Designing a minibinder against a Deinococcus DUF559 domain-containing protein

Target, a DUF559 domain-containing protein from Deinococcus (possibly just one of its domains): MPGLSQAIQHAEAQEDIGSVLAAQLDAAGLRYIREHRFLPPRKWRLDYFFPERQLAVELEGINHRKRDRYGRDLEKYNAAATAGLTLLRFTAVQVHDETALREIAAFLEVQL

Starting design, a 78-residue helical minibinder: AAEFLDALGEFAYLIEQKGDYEKAIKLYERLVEISDRLADEAKEDGEKFETNIYEFFAGVGDEAIDRLEEKLKREANQ

Folding the sequences together gives this model.
Amino acid sequence: MPGLSQAIQHAEAQEDIGSVLAAQLDAAGLRYIREHRFLPPRKWRLDYFFPERQLAVELEGINHRKRDRYGRDLEKYNAAATAGLTLLRFTAVQVHDETALREIAAFLEVQL
Amino acid sequence: AAEFLDALGEFAYLIEQKGDYEKAIKLYERLVEISDRLADEAKEDGEKFETNIYEFFAGVGDEAIDRLEEKLKREANQ
Repeated sequence: MPGLSQAIQHAEAQEDIGSVLAAQLDAAGLRYIREHRFLPPRKWRLDYFFPERQLAVELEGINHRKRDRYGRDLEKYNAAATAGLTLLRFTAVQVHDETALREIAAFLEVQL
Repeated sequence: AAEFLDALGEFAYLIEQKGDYEKAIKLYERLVEISDRLADEAKEDGEKFETNIYEFFAGVGDEAIDRLEEKLKREANQ
């Protein structure tokens, strides 16, 4: 029953969540870089990067998967840690209820 | 590649509708396996939209496997 049109709608919804967080960060006056390549020549991109505190933020997909994904996710996240980055990961719910914004601001030591 | 995952999922669903839950589960397992590989490759290439497409199909497969395994358990308990 779920098919390609629903897969496209799912992918579009995930992009919308990123737009919501970006708007929250902009309204809070927080400076960030979208889609940051932190380890060239690897093509890995961080959803949000905050250079002042070396914070990487990744948004989890809205697809509910029961098991953690191994391989490339682990390799990317370990590489970020080895490069001295702090990584926070948030769900769509945490973006919408502003938990993500509050935790990012707390890490950056910024009053909202 | 998305059209192939769609076709594989459709085929698995048809087999499920015919009541061959064990075969349908095997087809959904292939859907998950292929979808996960494609998602991993897309993620390495920085292709977020495609990654989300492939993860969607992996989720379809996972949910179907859970649903069908529950049906098989109920039948075995009767």

The site had a largely nonpolar half and a charged half. In the first, F49, I53, F56 and F57 on the binder's third helix lay along the target's N-terminal segment and helix, around A7 and A11. In the second, binder D36, D40, E44, D62 and D66 formed salt bridges with target loops bearing R42, R65, K66 and R69, while binder K43 paired with target D73.

All structures, contacts and effects on binding here were computed, not measured. Each mutant was made from the best design so far, the incumbent, and its mutations were discarded unless it took over that role. Mutated positions are always the binder's.

Mutant 1. This combined D to Q at position 36, N to L at position 52 and F to Q at position 56. In simulations of the complex, it was predicted to bind far less favorably than the incumbent. D36, on the second helix, had paired with target R65 and R69. On the third helix, N52 had touched target A11 and Q14, and F56 had covered P2, Q6, A7 and H10. The mutant could not be placed reliably, so its contacts are unknown, but losing both a charge and a broad aromatic surface is a plausible cause.

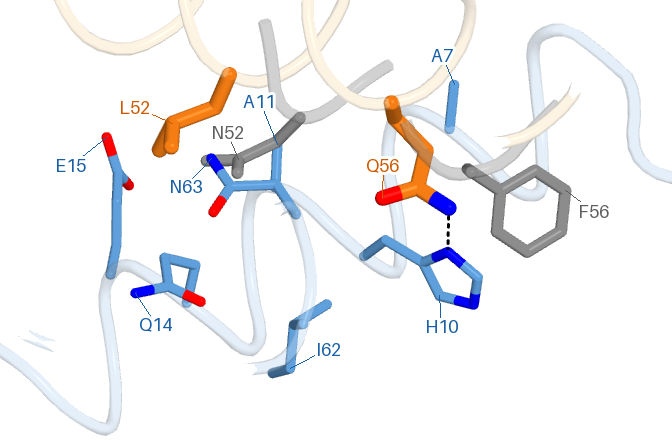
F to Q at position 56 and N to L at position 52 near target A7, H10, A11 and Q14, with old side chains gray, new ones orange and target residues blue. In every panel, a dashed line is a polar contact in that particular model; the text counts only contacts that most of the models share.

Mutant 2. Y to W at position 13, with E to R at position 44, seemed to diminish predicted affinity. Y13, on the first helix, had only grazed target M1, whereas binder E44 had made a salt bridge to target R42 and a hydrogen bond to target W44. The new arrangement was uncertain, though an arginine facing R42 would be expected to turn attraction into repulsion.

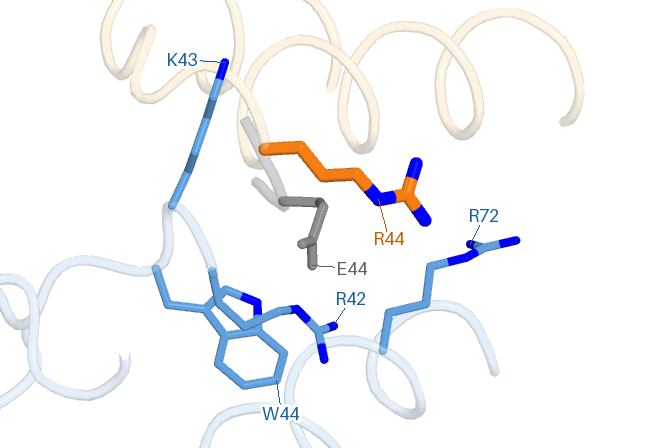
E to R at position 44, with target R42, K43, W44 and R72.

Mutant 3. The modeled complex suggested that E to W at position 44, with F to M at position 49, loosened binding. Tryptophan cannot make the salt bridge to target R42, and methionine is a more flexible substitute for the ring that had rested on target A11, E12 and E15. Without a dependable structure, the blame could not be divided.

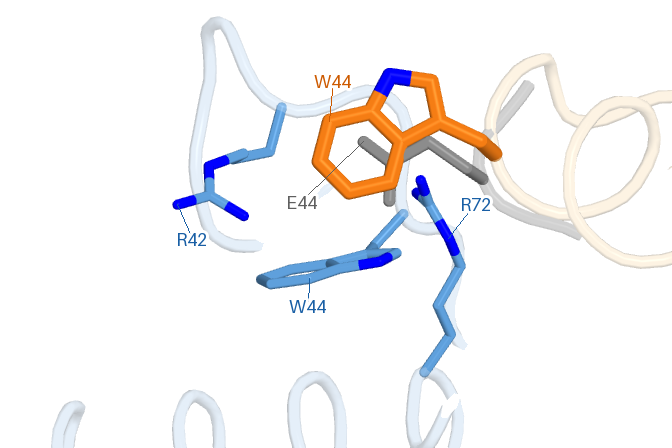
E to W at position 44, with target R42, W44 and R72.

Mutant 4. The predicted effect of D to I at position 40 and E to K at position 44 was weaker binding. D40 had paired with target R69 and leaned against R72. No trustworthy placement emerged, but the second helix had lost two acids and gained a base, probably a poor match for this arginine-rich surface.

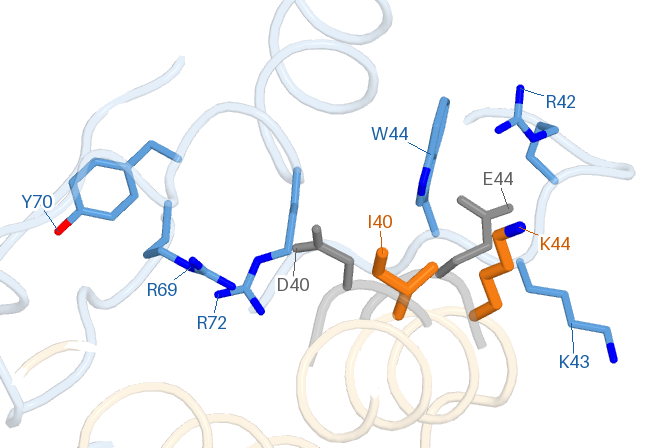
E to K at position 44 and D to I at position 40, with target R42, W44, R69 and R72.

Mutant 5. With F to L at position 57 and D to E at position 62, the binder was predicted to bind more favorably than the incumbent. L57 kept the contacts with target G3 and A7 but no longer reached L4, which instead gained a contact from binder A2 and a backbone hydrogen bond from binder D6. E62 kept the salt bridge to target R65 and also lay against R65 and R67. Glutamate offers the same charge with longer reach, which may have suited this loop, although neither mutation was tested alone. This mutant became the incumbent.

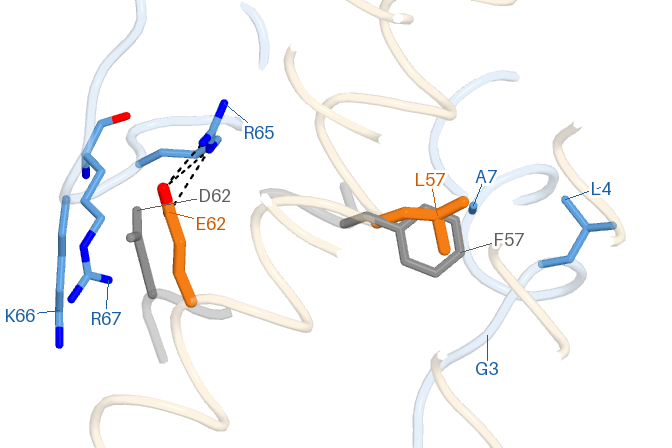
F to L at position 57 and D to E at position 62, with target G3, L4, A7, R65 and R67.

Mutant 6. E to I at position 44, F to T at position 56 and G to E at position 59 seemed to diminish predicted affinity sharply. In the incumbent, binder E44 had paired with both R42 and R72 of the target, while G59 had merely brushed R65. The binding mode was unresolved. Isoleucine has no charge to offer the arginines, and threonine is probably too small to cover the patch beneath F56.

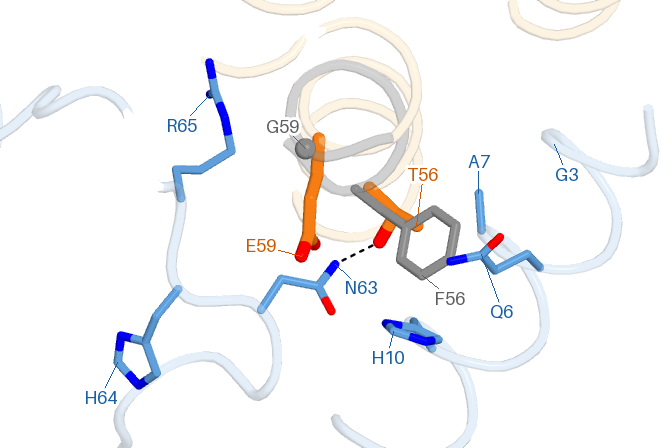
F to T at position 56 and G to E at position 59, with target Q6, A7, H10 and R65.

Mutant 7. The modeled complex suggested that Y to S at position 13, E to Y at position 44 and E to K at position 62 greatly loosened binding. In the incumbent, Y13 had rested against target M1, and the glutamates had engaged target R42, R72 and R65. The complex was too uncertain to read, but both acids were gone, and lysine would be expected to repel the loop carrying R65, K66 and R67.

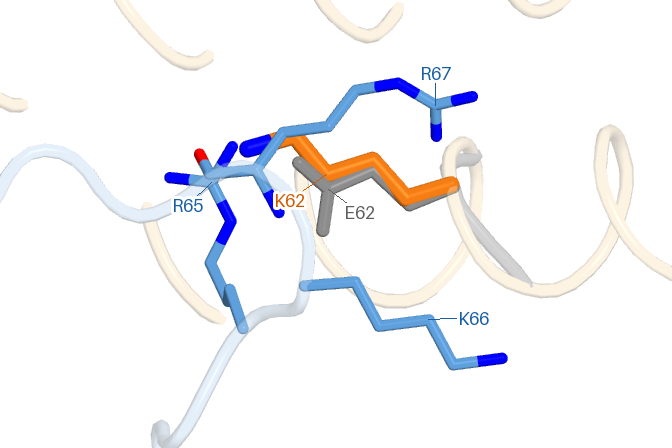
E to K at position 62, with the mutant laid onto the earlier design's pose beside target R65, K66 and R67.

Mutant 8. The computed effect of G to W at position 9 and D to E at position 40 was much weaker binding. G9, on the first helix, had made only glancing contact with target M1, and D40 had bridged target R69 and R72. No reliable structure resulted, and the charge was unchanged, so the contacts do not explain the loss. Tryptophan may not have fitted in a glycine's space, or glutamate may have been too long.

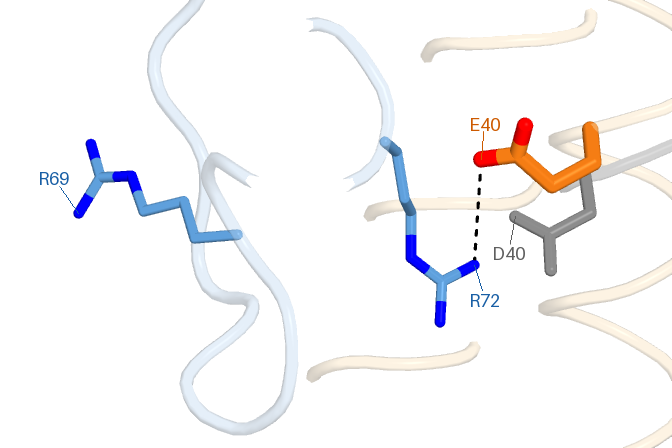
D to E at position 40, with target R69 and R72.

Mutant 9. A binder carrying D to S at position 40, E to V at position 55 and F to L at position 56 was predicted to bind far less favorably. E55 had sat at the margin of target N63 and R65. The mutant's position on the target was unclear. It lacked the acid between target R69 and R72, as well as the ring over A7 and H10, and either loss could have mattered.

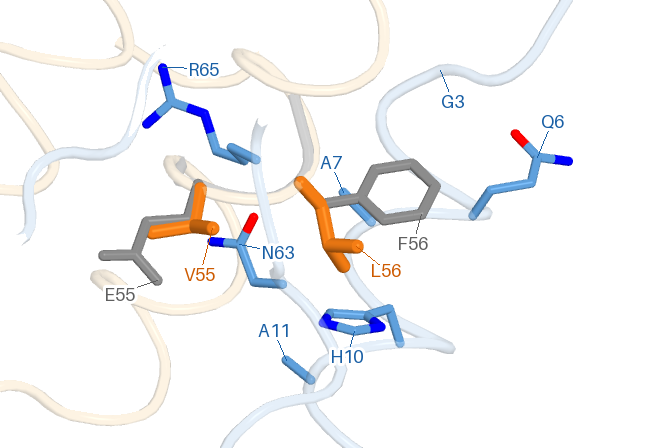
F to L at position 56 and E to V at position 55, with the mutant laid onto the earlier design's pose beside target A7, H10, N63 and R65.

Mutant 10. I to Y at position 53, with F to L at position 56, seemed to cut predicted affinity severely. I53 had nestled against target A7 and I8. No convincing complex formed in the model. Tyrosine may have crowded that spot while leucine underfilled its neighbor, a reminder that shape can matter as much as hydrophobicity.

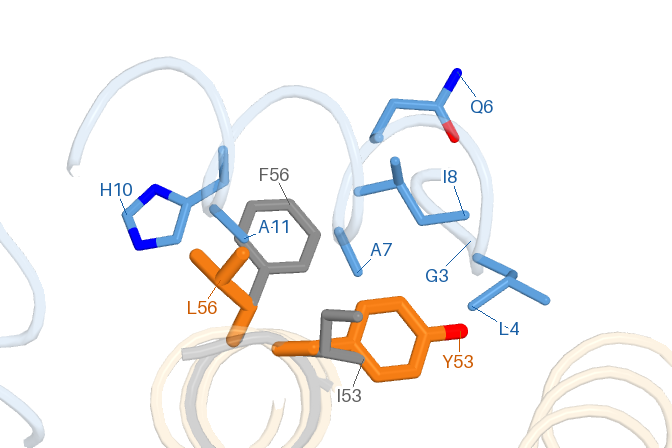
F to L at position 56 and I to Y at position 53, with the mutant laid onto the earlier design's pose beside target A7, I8, H10 and A11.

Mutant 11. The modeled complex suggested that D to I at position 36 and E to S at position 62 loosened binding. The binder shifted on the target. I36 traded salt bridges with target R65 and R69 for contacts with K66, R67, Y70 and R72, while S62 touched only K66. The bridges from binder K43 to target D73 and from binder E44 to target R42 also disappeared. The two acids had apparently helped hold the binder in register, and the new contacts did not compensate.

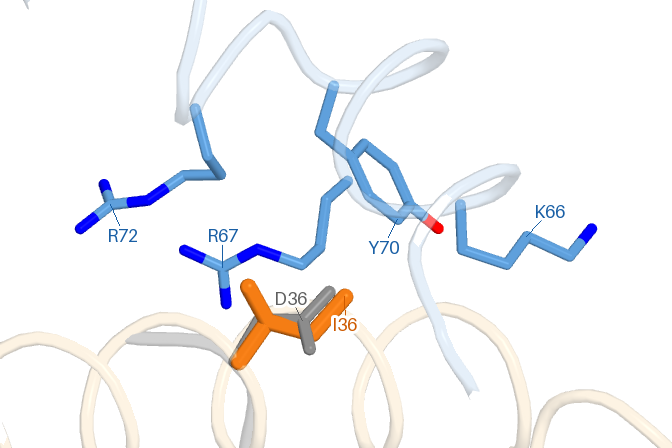
D to I at position 36, with the old binder laid onto the new pose beside target K66, R67, Y70 and R72.

Mutant 12. The predicted effect of D to T at position 36, F to Y at position 56 and E to V at position 62 was far weaker binding. This mutant could not be positioned with any certainty. Tyrosine kept the ring that had covered target A7 and H10, but both acids paired with target R65 were removed, so the result says little about the added hydroxyl.

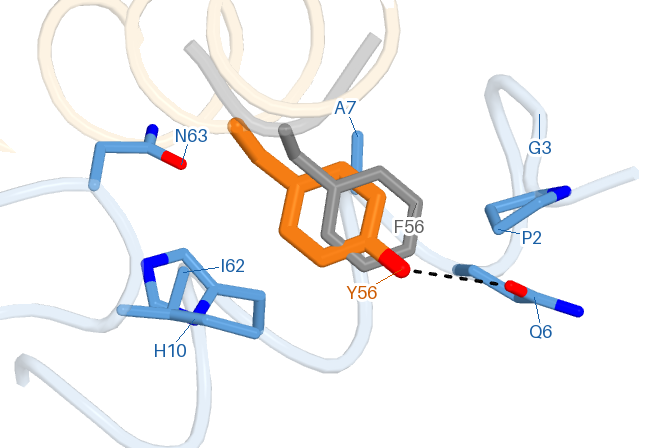
F to Y at position 56, with target P2, Q6, A7 and H10.

Mutant 13. With D to P at position 45 and G to P at position 59, the binder was computed to bind much less favorably. The original residues had only skimmed target K43 and R65, respectively, and the new contacts could not be determined. Proline lacks the backbone hydrogen that a helix needs, so distortion of the second or third helix is a reasonable inference.

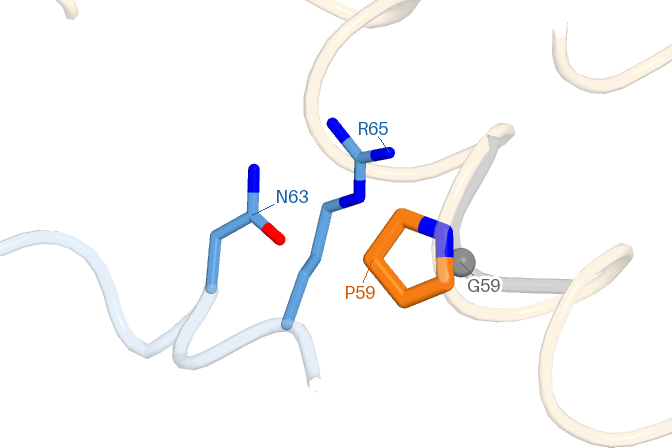
G to P at position 59, with the mutant laid onto the earlier design's pose beside target N63 and R65.

Mutant 14. Y to D at position 13, K to Y at position 43 and L back to F at position 57 seemed to enhance predicted affinity greatly. Binder K43 had offered only a salt bridge to target D73. Y43 lay against target W44, R72, D73 and K76, and hydrogen-bonded to D73 and the backbone of R72. A neutral ring with a hydroxyl plausibly suits this mix of aromatic and long, basic side chains better than another positive charge. F57 regained target L4, and D13 still touched M1. Elsewhere, binder D36 gained a salt bridge to target R67, and binder K48 reached target E58 and the backbone of R45. Y43 showed the richest change in contacts, but the gain belongs to the set, which was carried forward as the new incumbent.

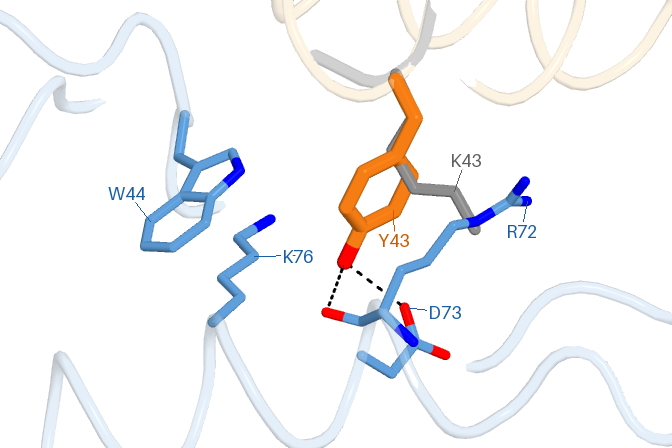
K to Y at position 43, with target W44, R72, D73 and K76.

Mutant 15. The modeled complex suggested that D to E at position 36, K to S at position 48 and F to L at position 49 loosened binding substantially. E36 kept the bridges to target R65 and R67, although it lost contact with R69. K48, on the third helix, had paired with target E35, D47 and E58, whereas S48 only grazed E15. L49 retained target A11 but lost E12 and E15. The shorter side chains probably left this end of the interface poorly anchored.

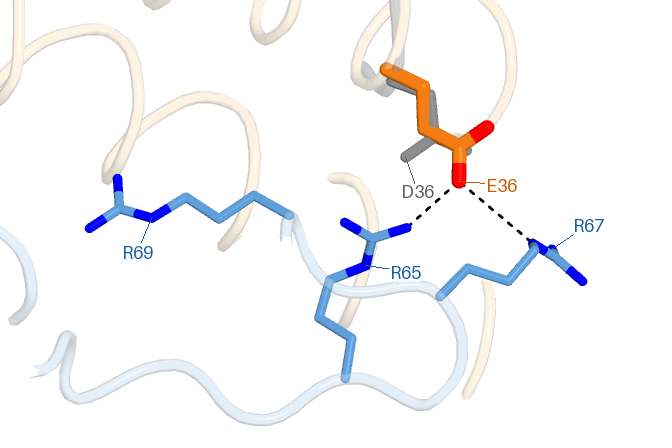
D to E at position 36, with target R65, R67 and R69.

Mutant 16. The expected effect of D to A at position 6 and E to R at position 62 was weaker binding. A6 still touched target L4 but could not hydrogen-bond to its backbone. E62 had paired with target R65 and hydrogen-bonded to the backbone of K66, while R62 made only faint contact with D68. Binder D36 also lost its bridges to target R65 and R67, suggesting that the reversed charge unsettled the neighboring network.

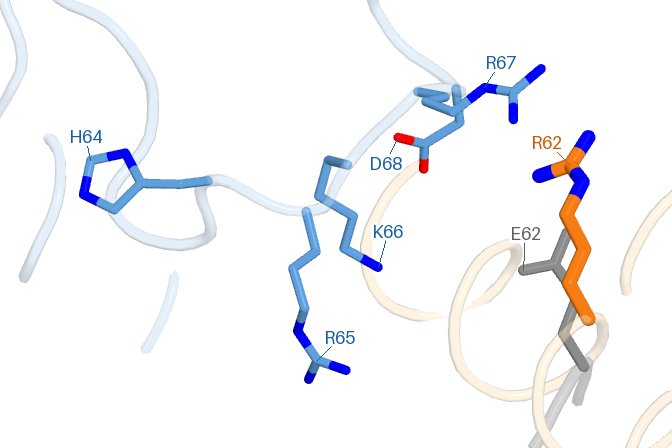
E to R at position 62, with target R65, K66, R67 and D68.

Mutant 17. A binder with D to Y at position 45 and I to K at position 53 was predicted to bind far less favorably. Y45 still touched target K43, but the salt bridge was gone. I53 had fitted against target A7, I8 and A11, of which K53 kept only A7. Putting a charge on this nonpolar patch was probably costly, and binder K48 also lost its links to target E35 and R45.

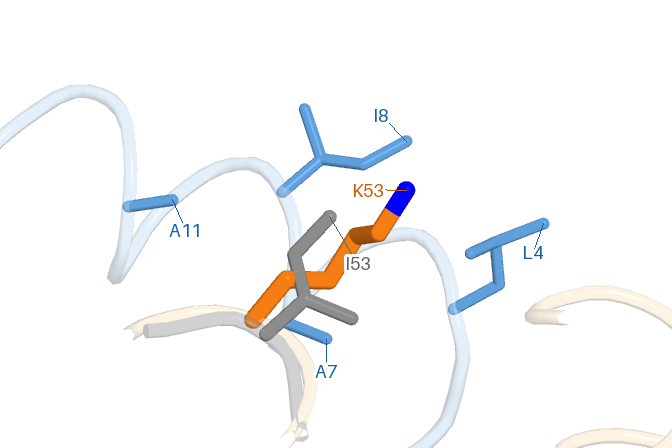
I to K at position 53, with target L4, A7, I8 and A11.

The best design overall was mutant 14, predicted to bind far better than the start and with a confidently modeled interface. It differed from the start by Y to D at position 13, K to Y at position 43 and D to E at position 62.

Final design: AAEFLDALGEFADLIEQKGDYEKAIKLYERLVEISDRLADEAYEDGEKFETNIYEFFAGVGEEAIDRLEEKLKREANQ

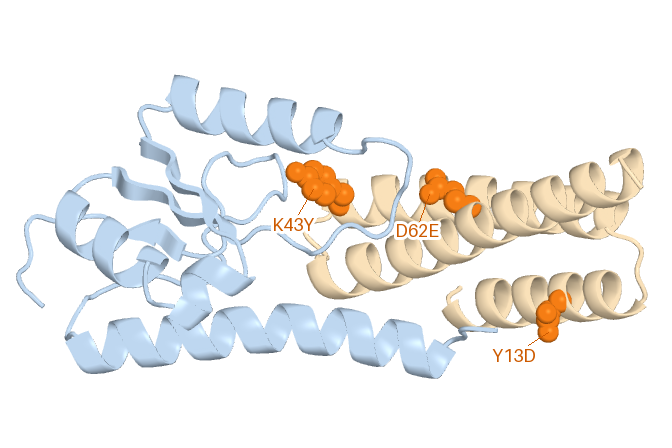
The whole final complex, with the target pale blue, the binder pale orange and the side chains that differ from the start as orange spheres.

Because mutations always came in groups, the preferences at single positions are inferences. Along the target's N-terminal helix, the predictions favor well-fitted nonpolar side chains on the binder: F49, I53, F56 and, less strictly, F57, where leucine was tolerated. Every mutant that replaced F56 fared far worse. Facing the target's basic loops, they favor binder acids at positions 36, 40, 44 and 45, and glutamate at 62. Binder Y43 suits the niche formed by target W44, R72, D73 and K76, and binder K48 complements target E35, D47 and E58. The predictions argue against neutralizing or reversing those acids, shortening the side chains at 48 and 49, placing a charge or a bulky ring at 53, and putting proline in the helices.